# Editing a helical minibinder against a cytochrome P460 family protein

The starting design was a 75-residue minibinder that lay with its first helix across the target, a cytochrome P460 family protein from Pseudomonas. All structures and binding effects here are computational predictions, not experimental measurements.

Target sequence: MSVKNFKTVFTSITLAFCLHPALSSASAPKTHSGSNAPSYSRTFELYVDKDGNIKVPKDYRTTFIFLGSFAVPGGDSLGGLKQLHQVYVDRDSVEYYKSHGDFPDGAILVKELQETTAANLTTGHASFWDQNAGWFVMIKDTKGRYQKSGIWTDGWGWALIAQEAPTVTTNKDTSTCISCHTPVKKTDWVHVWGYPLLEAHDKISTLNAQ

Starting binder: MDLEDLELKILARSMGFSDEEAERIQEVAEKHPGSDDDEPAFKEVLSFIDPSGSRADAAQKLLNIIRLRNARRRR

Backbone model:
Amino acid sequence: MSVKNFKTVFTSITLAFCLHPALSSASAPKTHSGSNAPSYSRTFELYVDKDGNIKVPKDYRTTFIFLGSFAVPGGDSLGGLKQLHQVYVDRDSVEYYKSHGDFPDGAILVKELQETTAANLTTGHASFWDQNAGWFVMIKDTKGRYQKSGIWTDGWGWALIAQEAPTVTTNKDTSTCISCHTPVKKTDWVHVWGYPLLEAHDKISTLNAQ
Amino acid sequence: MDLEDLELKILARSMGFSDEEAERIQEVAEKHPGSDDDEPAFKEVLSFIDPSGSRADAAQKLLNIIRLRNARRRR
């Protein structure tokens, strides 16, 4: 059986790309050296001081990705919540997690603690935001950057920050954080099964296997 | 501002307790300084938290955390 060679003549493409030099004038934004890097590559520059203290990002609600919520009952009557925990992550850590099954160096998670109130709405009795109560912040560190700080262990930095002192890390060690997060050690110390974007709901089985 | 007190407040809030409830639990922990057998302390905590017991597990965890912190302070 003879094989015929096909010669296809393609019109030459004069230019496959257009280079647009960044304008250095005040009329256009300049390309910043970090603009092409993943968001988690800048975490230690932006959110960690020289002593390893962790800061809450000021604009996480608009610049991070919302992962999901945990509802915390307060022990009051039927349907009452005390808090909603709203969890955010730096923009590029979601795709990294989906590709690798763990979090990258510099991943940052912000858990906002919301006190709730309730009302009878058209959809029924519902609980919703009333005020902030504080933040829990986790930052992934795979390089041992802050070994003299008591808040960096098990590949993470751990900060508890109260609404009353929003610029101050309150904890001096990780003992409390570790005790609450040990049940999810197998999922990189994160409750990943609670966050739809991570596509990890099947990992809830690792919590129940303890 | 005492950072250790503020740390405990934010932790207790995250577990569904008011600041007043957390203060009462800390007072109970001080009255019953720690061992693994904390039934009397836990019974006292349950007496003012919720008769339904819906927060019983969280209350026990918070009491144990407070006791661990108190033990570290005594070192």
């Amino acid at each position: 059986m003879s094989v015929k060679n096909f010669k296809t003549v393609f019109t030459s493409i004069t230019l496959a790309f257009c280079l647009h030099p960044a304008l250095s004038s005040a009329s256009a934004p300049k390309t910043h050296s970090g603009s092409n890097a993943p968001s988690y590559s800048r975490t230690f520059e932006l959110y960690v001081d020289k002593d390893g203290n962790i800061k809450v990002p000021k604009d996480y609600r608009t610049t991070f990705i919302f992962l999901g919520s945990f509802a915390v009952p307060g022990g009051d009557s039927l349907g009452g919540l005390k808090q909603l925990h709203q969890v955010y992550v730096d923009r590029d850590s979601v795709e990294y997690y989906k590709s690798h099954g763990d979090f990258p160096d510099g991943a940052i998670l912000v858990k906002e603690l919301q006190e709730t109130t309730a009302a009878n709405l058209t959809t029924g009795h519902a609980s919703f935001w009333d005020q902030n109560a504080g933040w829990f912040v986790m930052i992934k560190d795979t390089k041992g950057r802050y070994q003299k700080s008591g808040i960096w262990t098990d590949g993470w930095g751990w900060a508890l920050i109260a609404q009353e002192a929003p610029t101050v890390t309150t904890n001096k060690d990780t003992s409390t954080c570790i005790s609450c997060h040990t049940p999810v050690k197998k999922t990189d110390w994160v409750h990943v099964w609670g966050y739809p974007l991570l596509e990890a709901h099947d990992k809830i089985s690792t919590l129940n296997a303890q | 501002m005492d950072l250790e007190d503020l740390e405990l407040k934010i932790l207790a809030r995250s577990m569904g307790f008011s600041d007043e409830e957390a203060e009462r639990i800390q007072e109970v922990a001080e009255k019953h300084p720690g061992s693994d057998d904390d039934e009397p302390a836990f019974k006292e905590v349950l007496s003012f938290i919720d008769p339904s017991g819906s927060r019983a597990d969280a209350a026990q965890k918070l009491l144990n955390i407070i006791r661990l912190r108190n033990a570290r302070r005594r070192r």

At the centre of the interface, binder Ile10 packed against target Leu113, Gly134, Leu160 and Ala162. Binder Arg13 and Ser14 made hydrogen bonds beside it, while Leu6 and Glu7 rested on the target loop around Thr170. From the fourth helix, binder Ile65 reached target Thr176. This design served as the first lead.

## 1. S14R

Versus the current lead, the S14R mutant was predicted to be a far weaker binder. Binder Ser14 had packed against target Leu113 and Phe136, with a backbone hydrogen bond to His85. The mutant could not be placed reliably on the target, perhaps because this snug, partly hydrophobic spot could not accommodate a long, charged arginine.

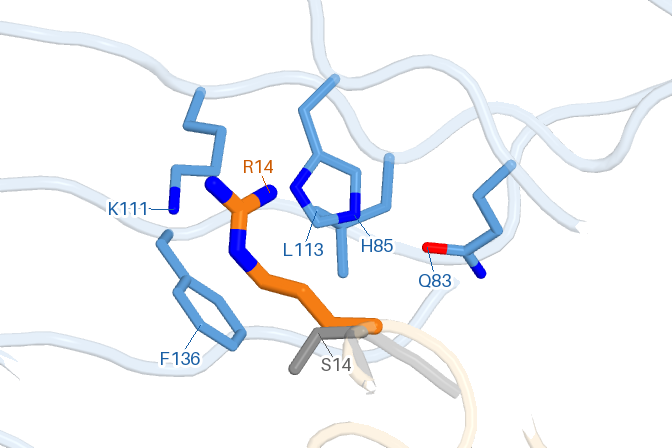
S14R laid onto the earlier pose near target His85, Leu113 and Phe136, with the old side chain gray, the new one orange and target residues blue. Each close-up shows one of several predicted models, with close polar atoms joined by dashes; only those that persist from model to model count as bonds in the text.

## 2. I10W

I10W was expected to weaken binding. Tryptophan retained isoleucine's contacts with target Leu113 and Leu160 and hydrogen-bonded to the backbone of Trp135 and Ile161. However, it left target Gly134 and Ala162, and binder Ser14 lost touch with target Phe136. The large ring may have fitted only at its neighbours' expense.

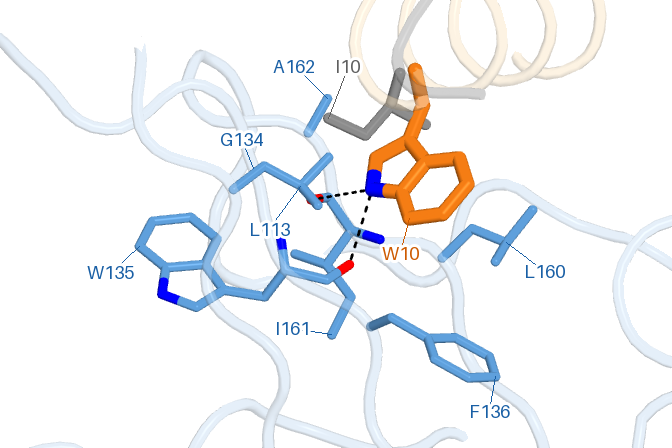
I10W among target Leu113, Trp135, Phe136, Leu160 and Ile161.

## 3. R13E/I65W

With R13E/I65W, predicted affinity fell sharply, and no dependable pose emerged. Binder Arg13 had formed a salt bridge with target Glu164 and hydrogen bonds with Gln83 and Ala133. Glutamate could have turned that attraction into repulsion, but tryptophan at binder position 65 might equally have crowded target Thr176.

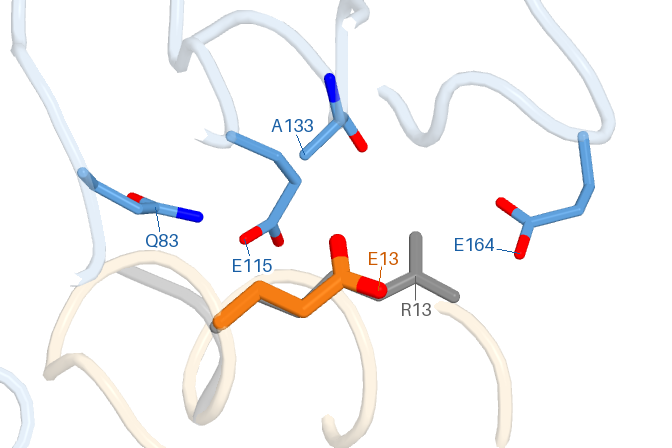
R13E laid onto the earlier pose near target Gln83, Ala133 and Glu164.

## 4. L6A/G16D

Once L6A/G16D was made, the binder was predicted to grip the target far more loosely than the current lead. Binder Leu6 had covered target Ala162, Glu164 and Thr170, while Gly16 only grazed target Val72 and Lys82. Alanine offers less packing surface, and aspartate restricts a loop more than glycine does. With the mutant's position uncertain, neither explanation could be confirmed.

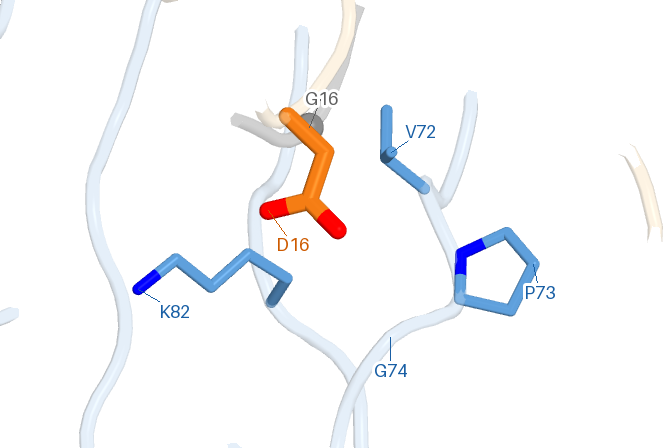
G16D near target Val72, Pro73, Gly74 and Lys82.

## 5. E7S/I10W

Relative to the current lead, E7S/I10W was predicted to bind worse. Binder Glu7 had packed on target Thr170 and Asn171, whereas serine merely brushed Thr170. Binder Trp10 spread widely, from target Leu113 to Ala162, but binder Arg13 lost its hydrogen bonds and salt bridge. As with I10W alone, the ring's new contacts came with losses nearby.

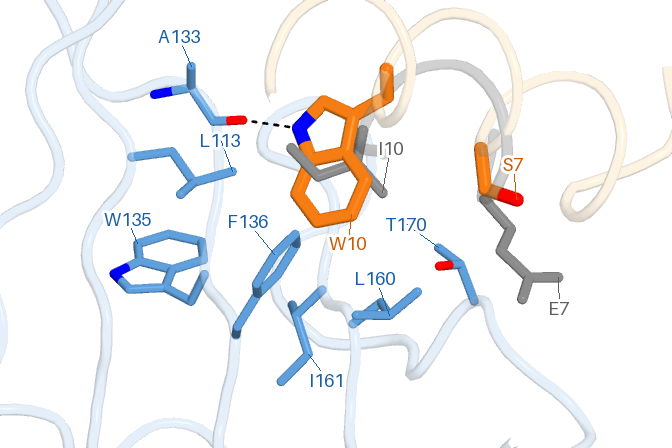
I10W and E7S near target Leu113, Ala133, Leu160 and Thr170.

## 6. M1W/I10S

The M1W/I10S mutant was probably a much weaker binder than the current lead, and its modelled placement was unreliable. Binder Met1 had touched target Ala165 at the rim. Serine at binder position 10 may have been too small to cover target Leu160, although the terminal tryptophan could also have contributed.

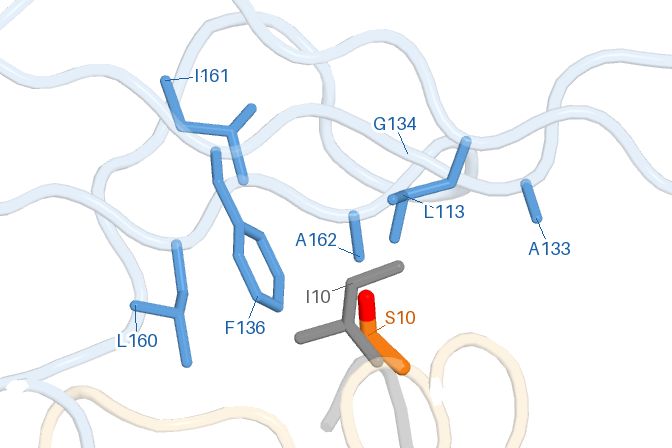
I10S laid onto the earlier pose near target Leu113, Leu160 and Ala162.

## 7. L6K

L6K was expected to leave binding about as it was. Lysine exchanged leucine's packing for a salt bridge with target Glu164. Binder Glu7 gained a hydrogen bond to target Thr176, while binder Ile10 drew away from target Leu113 and Gly134. Gains and losses apparently balanced, and the edit was not kept.

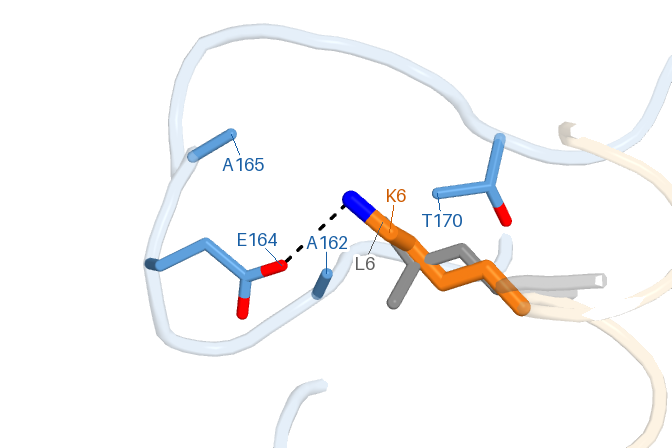
L6K near target Ala162, Glu164 and Thr170.

## 8. I10V/G16S

With I10V/G16S, predicted affinity stayed about the same. Valine, branched like isoleucine but shorter, left target Leu113 and Gly134 yet packed on Leu160, Ile161 and Ala162. Binder Ser16 added packing on target Val72 and a backbone hydrogen bond to Lys82. The pair was tolerated but not carried forward.

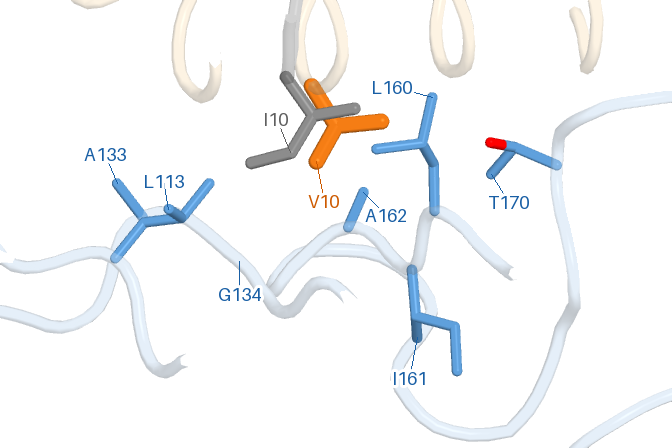
I10V near target Leu160, Ile161 and Ala162.

## 9. Q60R

Once Q60R was made, the binder was predicted to hold the target more tightly than the current lead. Neither glutamine nor arginine at this position in the binder's fourth helix touched the target consistently, so the contacts did not explain the gain. This mutant became the current lead.

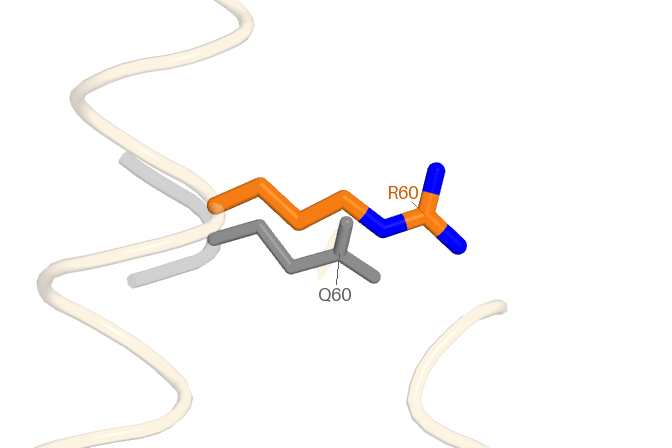
Q60R, with no target residue close enough to be drawn.

## 10. L6N/R13L

Relative to the current lead, L6N/R13L probably bound far worse. Binder Asn6 kept target Ala162 but lost Thr170. Binder Leu13 packed on target Gln83 and Glu115, giving up the Glu164 salt bridge and the hydrogen bond to Ala133. The whole binder shifted, and its Ser14 lost the bond to target His85. Leucine may have suited these polar surroundings poorly, but the two edits were not separated.

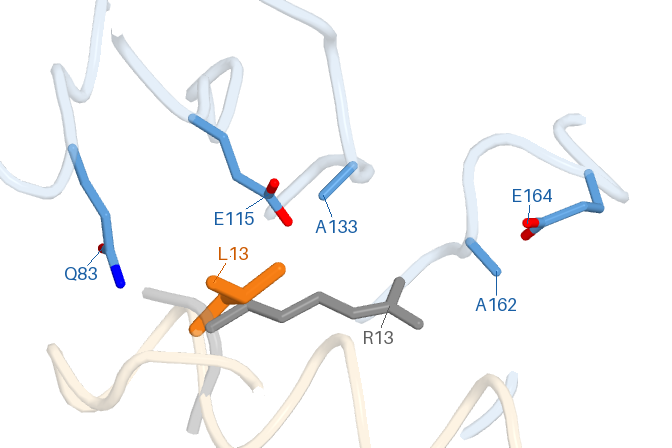
R13L near target Gln83, Glu115, Ala133 and Glu164.

## 11. E7F

Versus the current lead, the E7F mutant was predicted to be an equally good binder. Phenylalanine removed a negative charge close to target Asp173 and extended the packing from Thr170 and Asn171 to Leu160 and Thr176. Binder Arg13, however, lost its hydrogen bonds to target Gln83 and Ala133, possibly cancelling the benefit. The lead was unchanged.

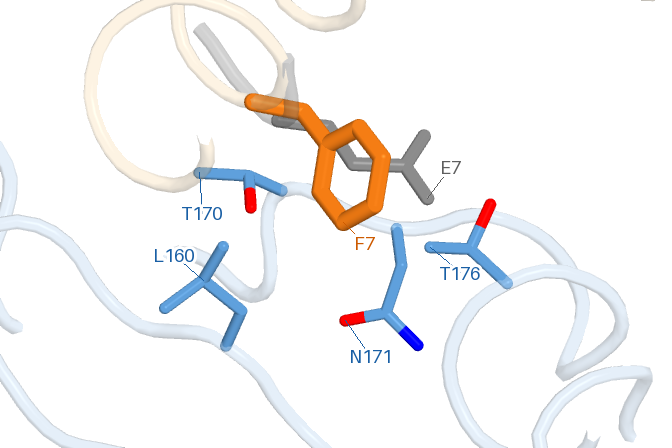
E7F near target Leu160, Thr170, Asn171 and Thr176.

## 12. A56Q

A56Q was expected to make little difference to binding. Neither side chain at this site in the binder's fourth helix made a lasting target contact, and the edit was set aside.

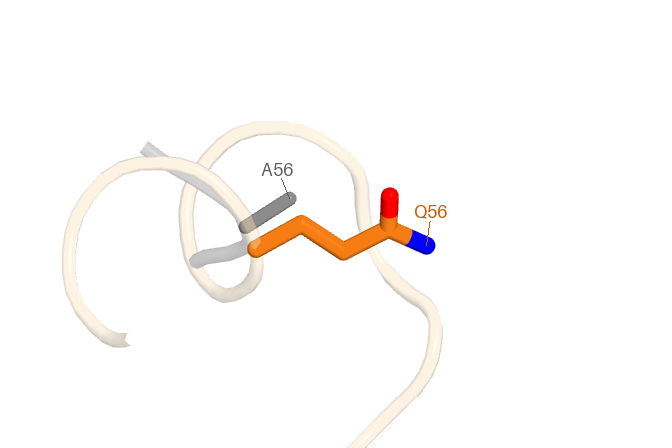
A56Q, with no target residue close enough to be drawn.

## 13. I10T

With I10T, predicted affinity held roughly steady. In the current lead, binder Ile10 touched target Phe136, Leu160, Ile161 and Ala162; threonine kept only Leu160. Its branched shape and methyl group may have preserved the packing that mattered most. The edit was not adopted.

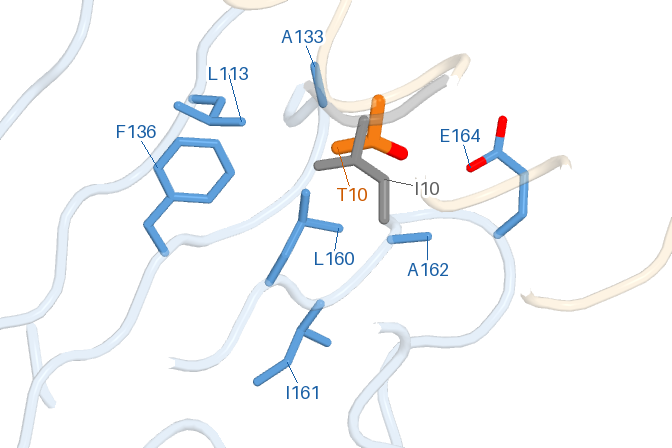
I10T near target Phe136, Leu160, Ile161 and Ala162.

## 14. L3P/I10R

Once L3P/I10R was made, the modelled grip was far looser than that of the current lead, with no trustworthy pose. Binder Leu3 had packed on target Val168, and proline might have distorted the start of the helix. Arginine at binder position 10 would also have brought bulk and charge to the hydrophobic patch around target Leu160. Either could have been responsible.

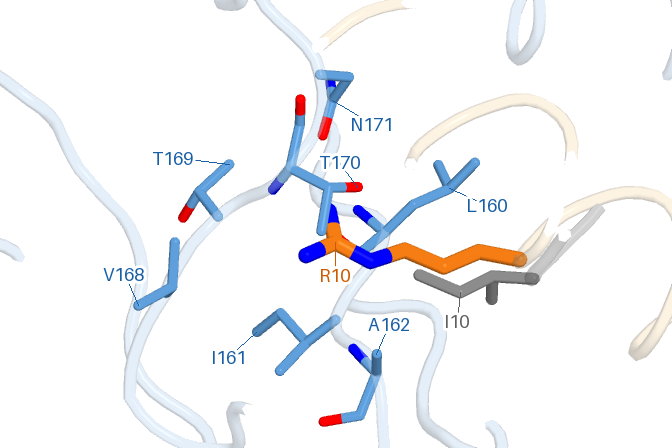
I10R laid onto the earlier pose near target Leu160, Ala162 and Thr170.

## 15. E7F/I10T

Relative to the current lead, E7F/I10T was predicted to bind better, although each edit alone had been neutral. Binder Phe7 covered target Leu160, Thr170, Asn171 and Thr176, while binder Thr10 touched only Leu160. In the fourth helix, binder Ile65 gained packing on target Thr176, and binder Arg69 formed a salt bridge with target Asp173.

Some contacts were lost, including the hydrogen bond from binder Arg13 to target Ala133. Plausibly, the smaller threonine let the ring settle better beside it, while removing the glutamate eased the approach to target Asp173. This mutant became the current lead.

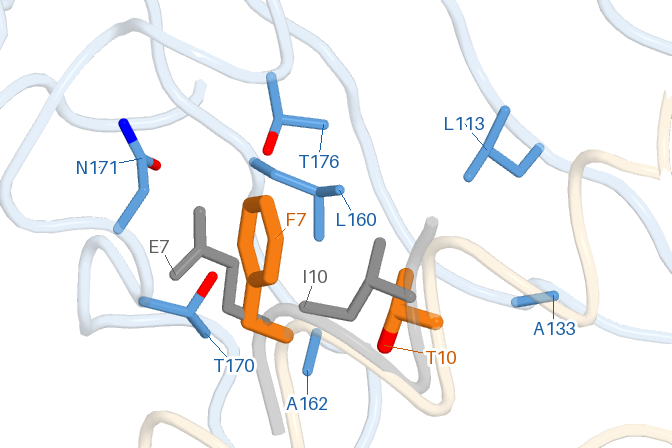
I10T and E7F near target Leu160, Thr170, Asn171 and Thr176.

## 16. F7Y/S14E

The F7Y/S14E mutant was probably a far weaker binder than the current lead, and no convincing complex was obtained. Tyrosine added a hydroxyl to the ring that had packed on target Leu160, and glutamate put a charge where binder Ser14 had met target Leu113. The earlier S14R result cast suspicion on the glutamate, but tyrosine was not tested alone.

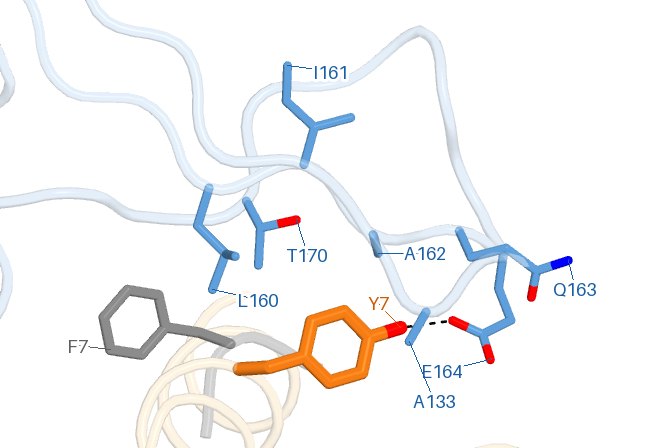
F7Y near target Leu160, Ala162 and Thr170.

## 17. R13N

R13N was expected to leave binding essentially unchanged. Asparagine gave up the salt bridge with target Glu164 and packed on Lys82 instead. Binder Lys9 took over the pairing with Glu164, which may explain why the arginine was dispensable. The edit was not kept.

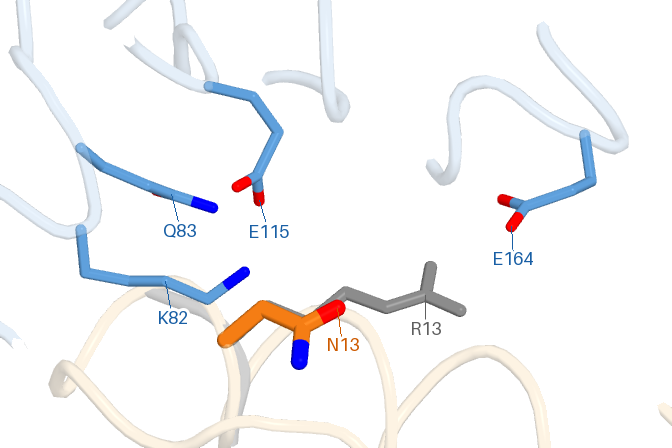
R13N near target Lys82, Gln83, Glu115 and Glu164.

## What the target wanted from a binder

The best design carried E7F/I10T/Q60R. It was predicted to bind far better than the starting design, with a confidently modelled interface.

Final binder: MDLEDLFLKTLARSMGFSDEEAERIQEVAEKHPGSDDDEPAFKEVLSFIDPSGSRADAARKLLNIIRLRNARRRR

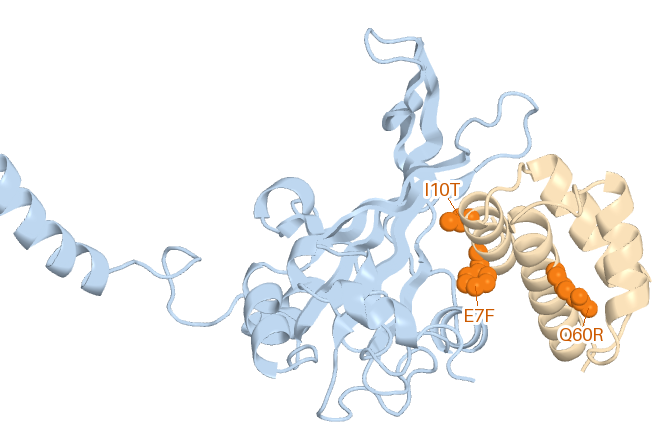
The final complex, with the target pale blue, the binder pale orange and side chains that differ from the start as orange spheres.

The predictions favored covering target Leu160 with binder Phe7, Thr10 and Leu11. Position 10 accepted compact, branched side chains, and the aromatic ring at position 7 helped when paired with threonine there. Binder Leu3 and Leu6 extended the packing to target Val168 and Ala162, although lysine also served at position 6. The small Ser14 remained the best-supported choice beside target His85 and Leu113.

Around this core, the models favored positive side chains facing the target's acids. Binder Arg13 paired with target Glu164, though Lys9 could stand in, and binder Arg69 and Arg72 paired with target Asp173. Binder Ile65 and Arg55 added packing on target Thr176 and Gly75, respectively. Binder Arg60 helped without an evident contact.

The predictions argued most clearly against tryptophan at binder position 10 and arginine at position 14. Serine or arginine at 10, glutamate or leucine at 13, and glutamate at 14 also warranted caution, but each was tested only alongside another edit.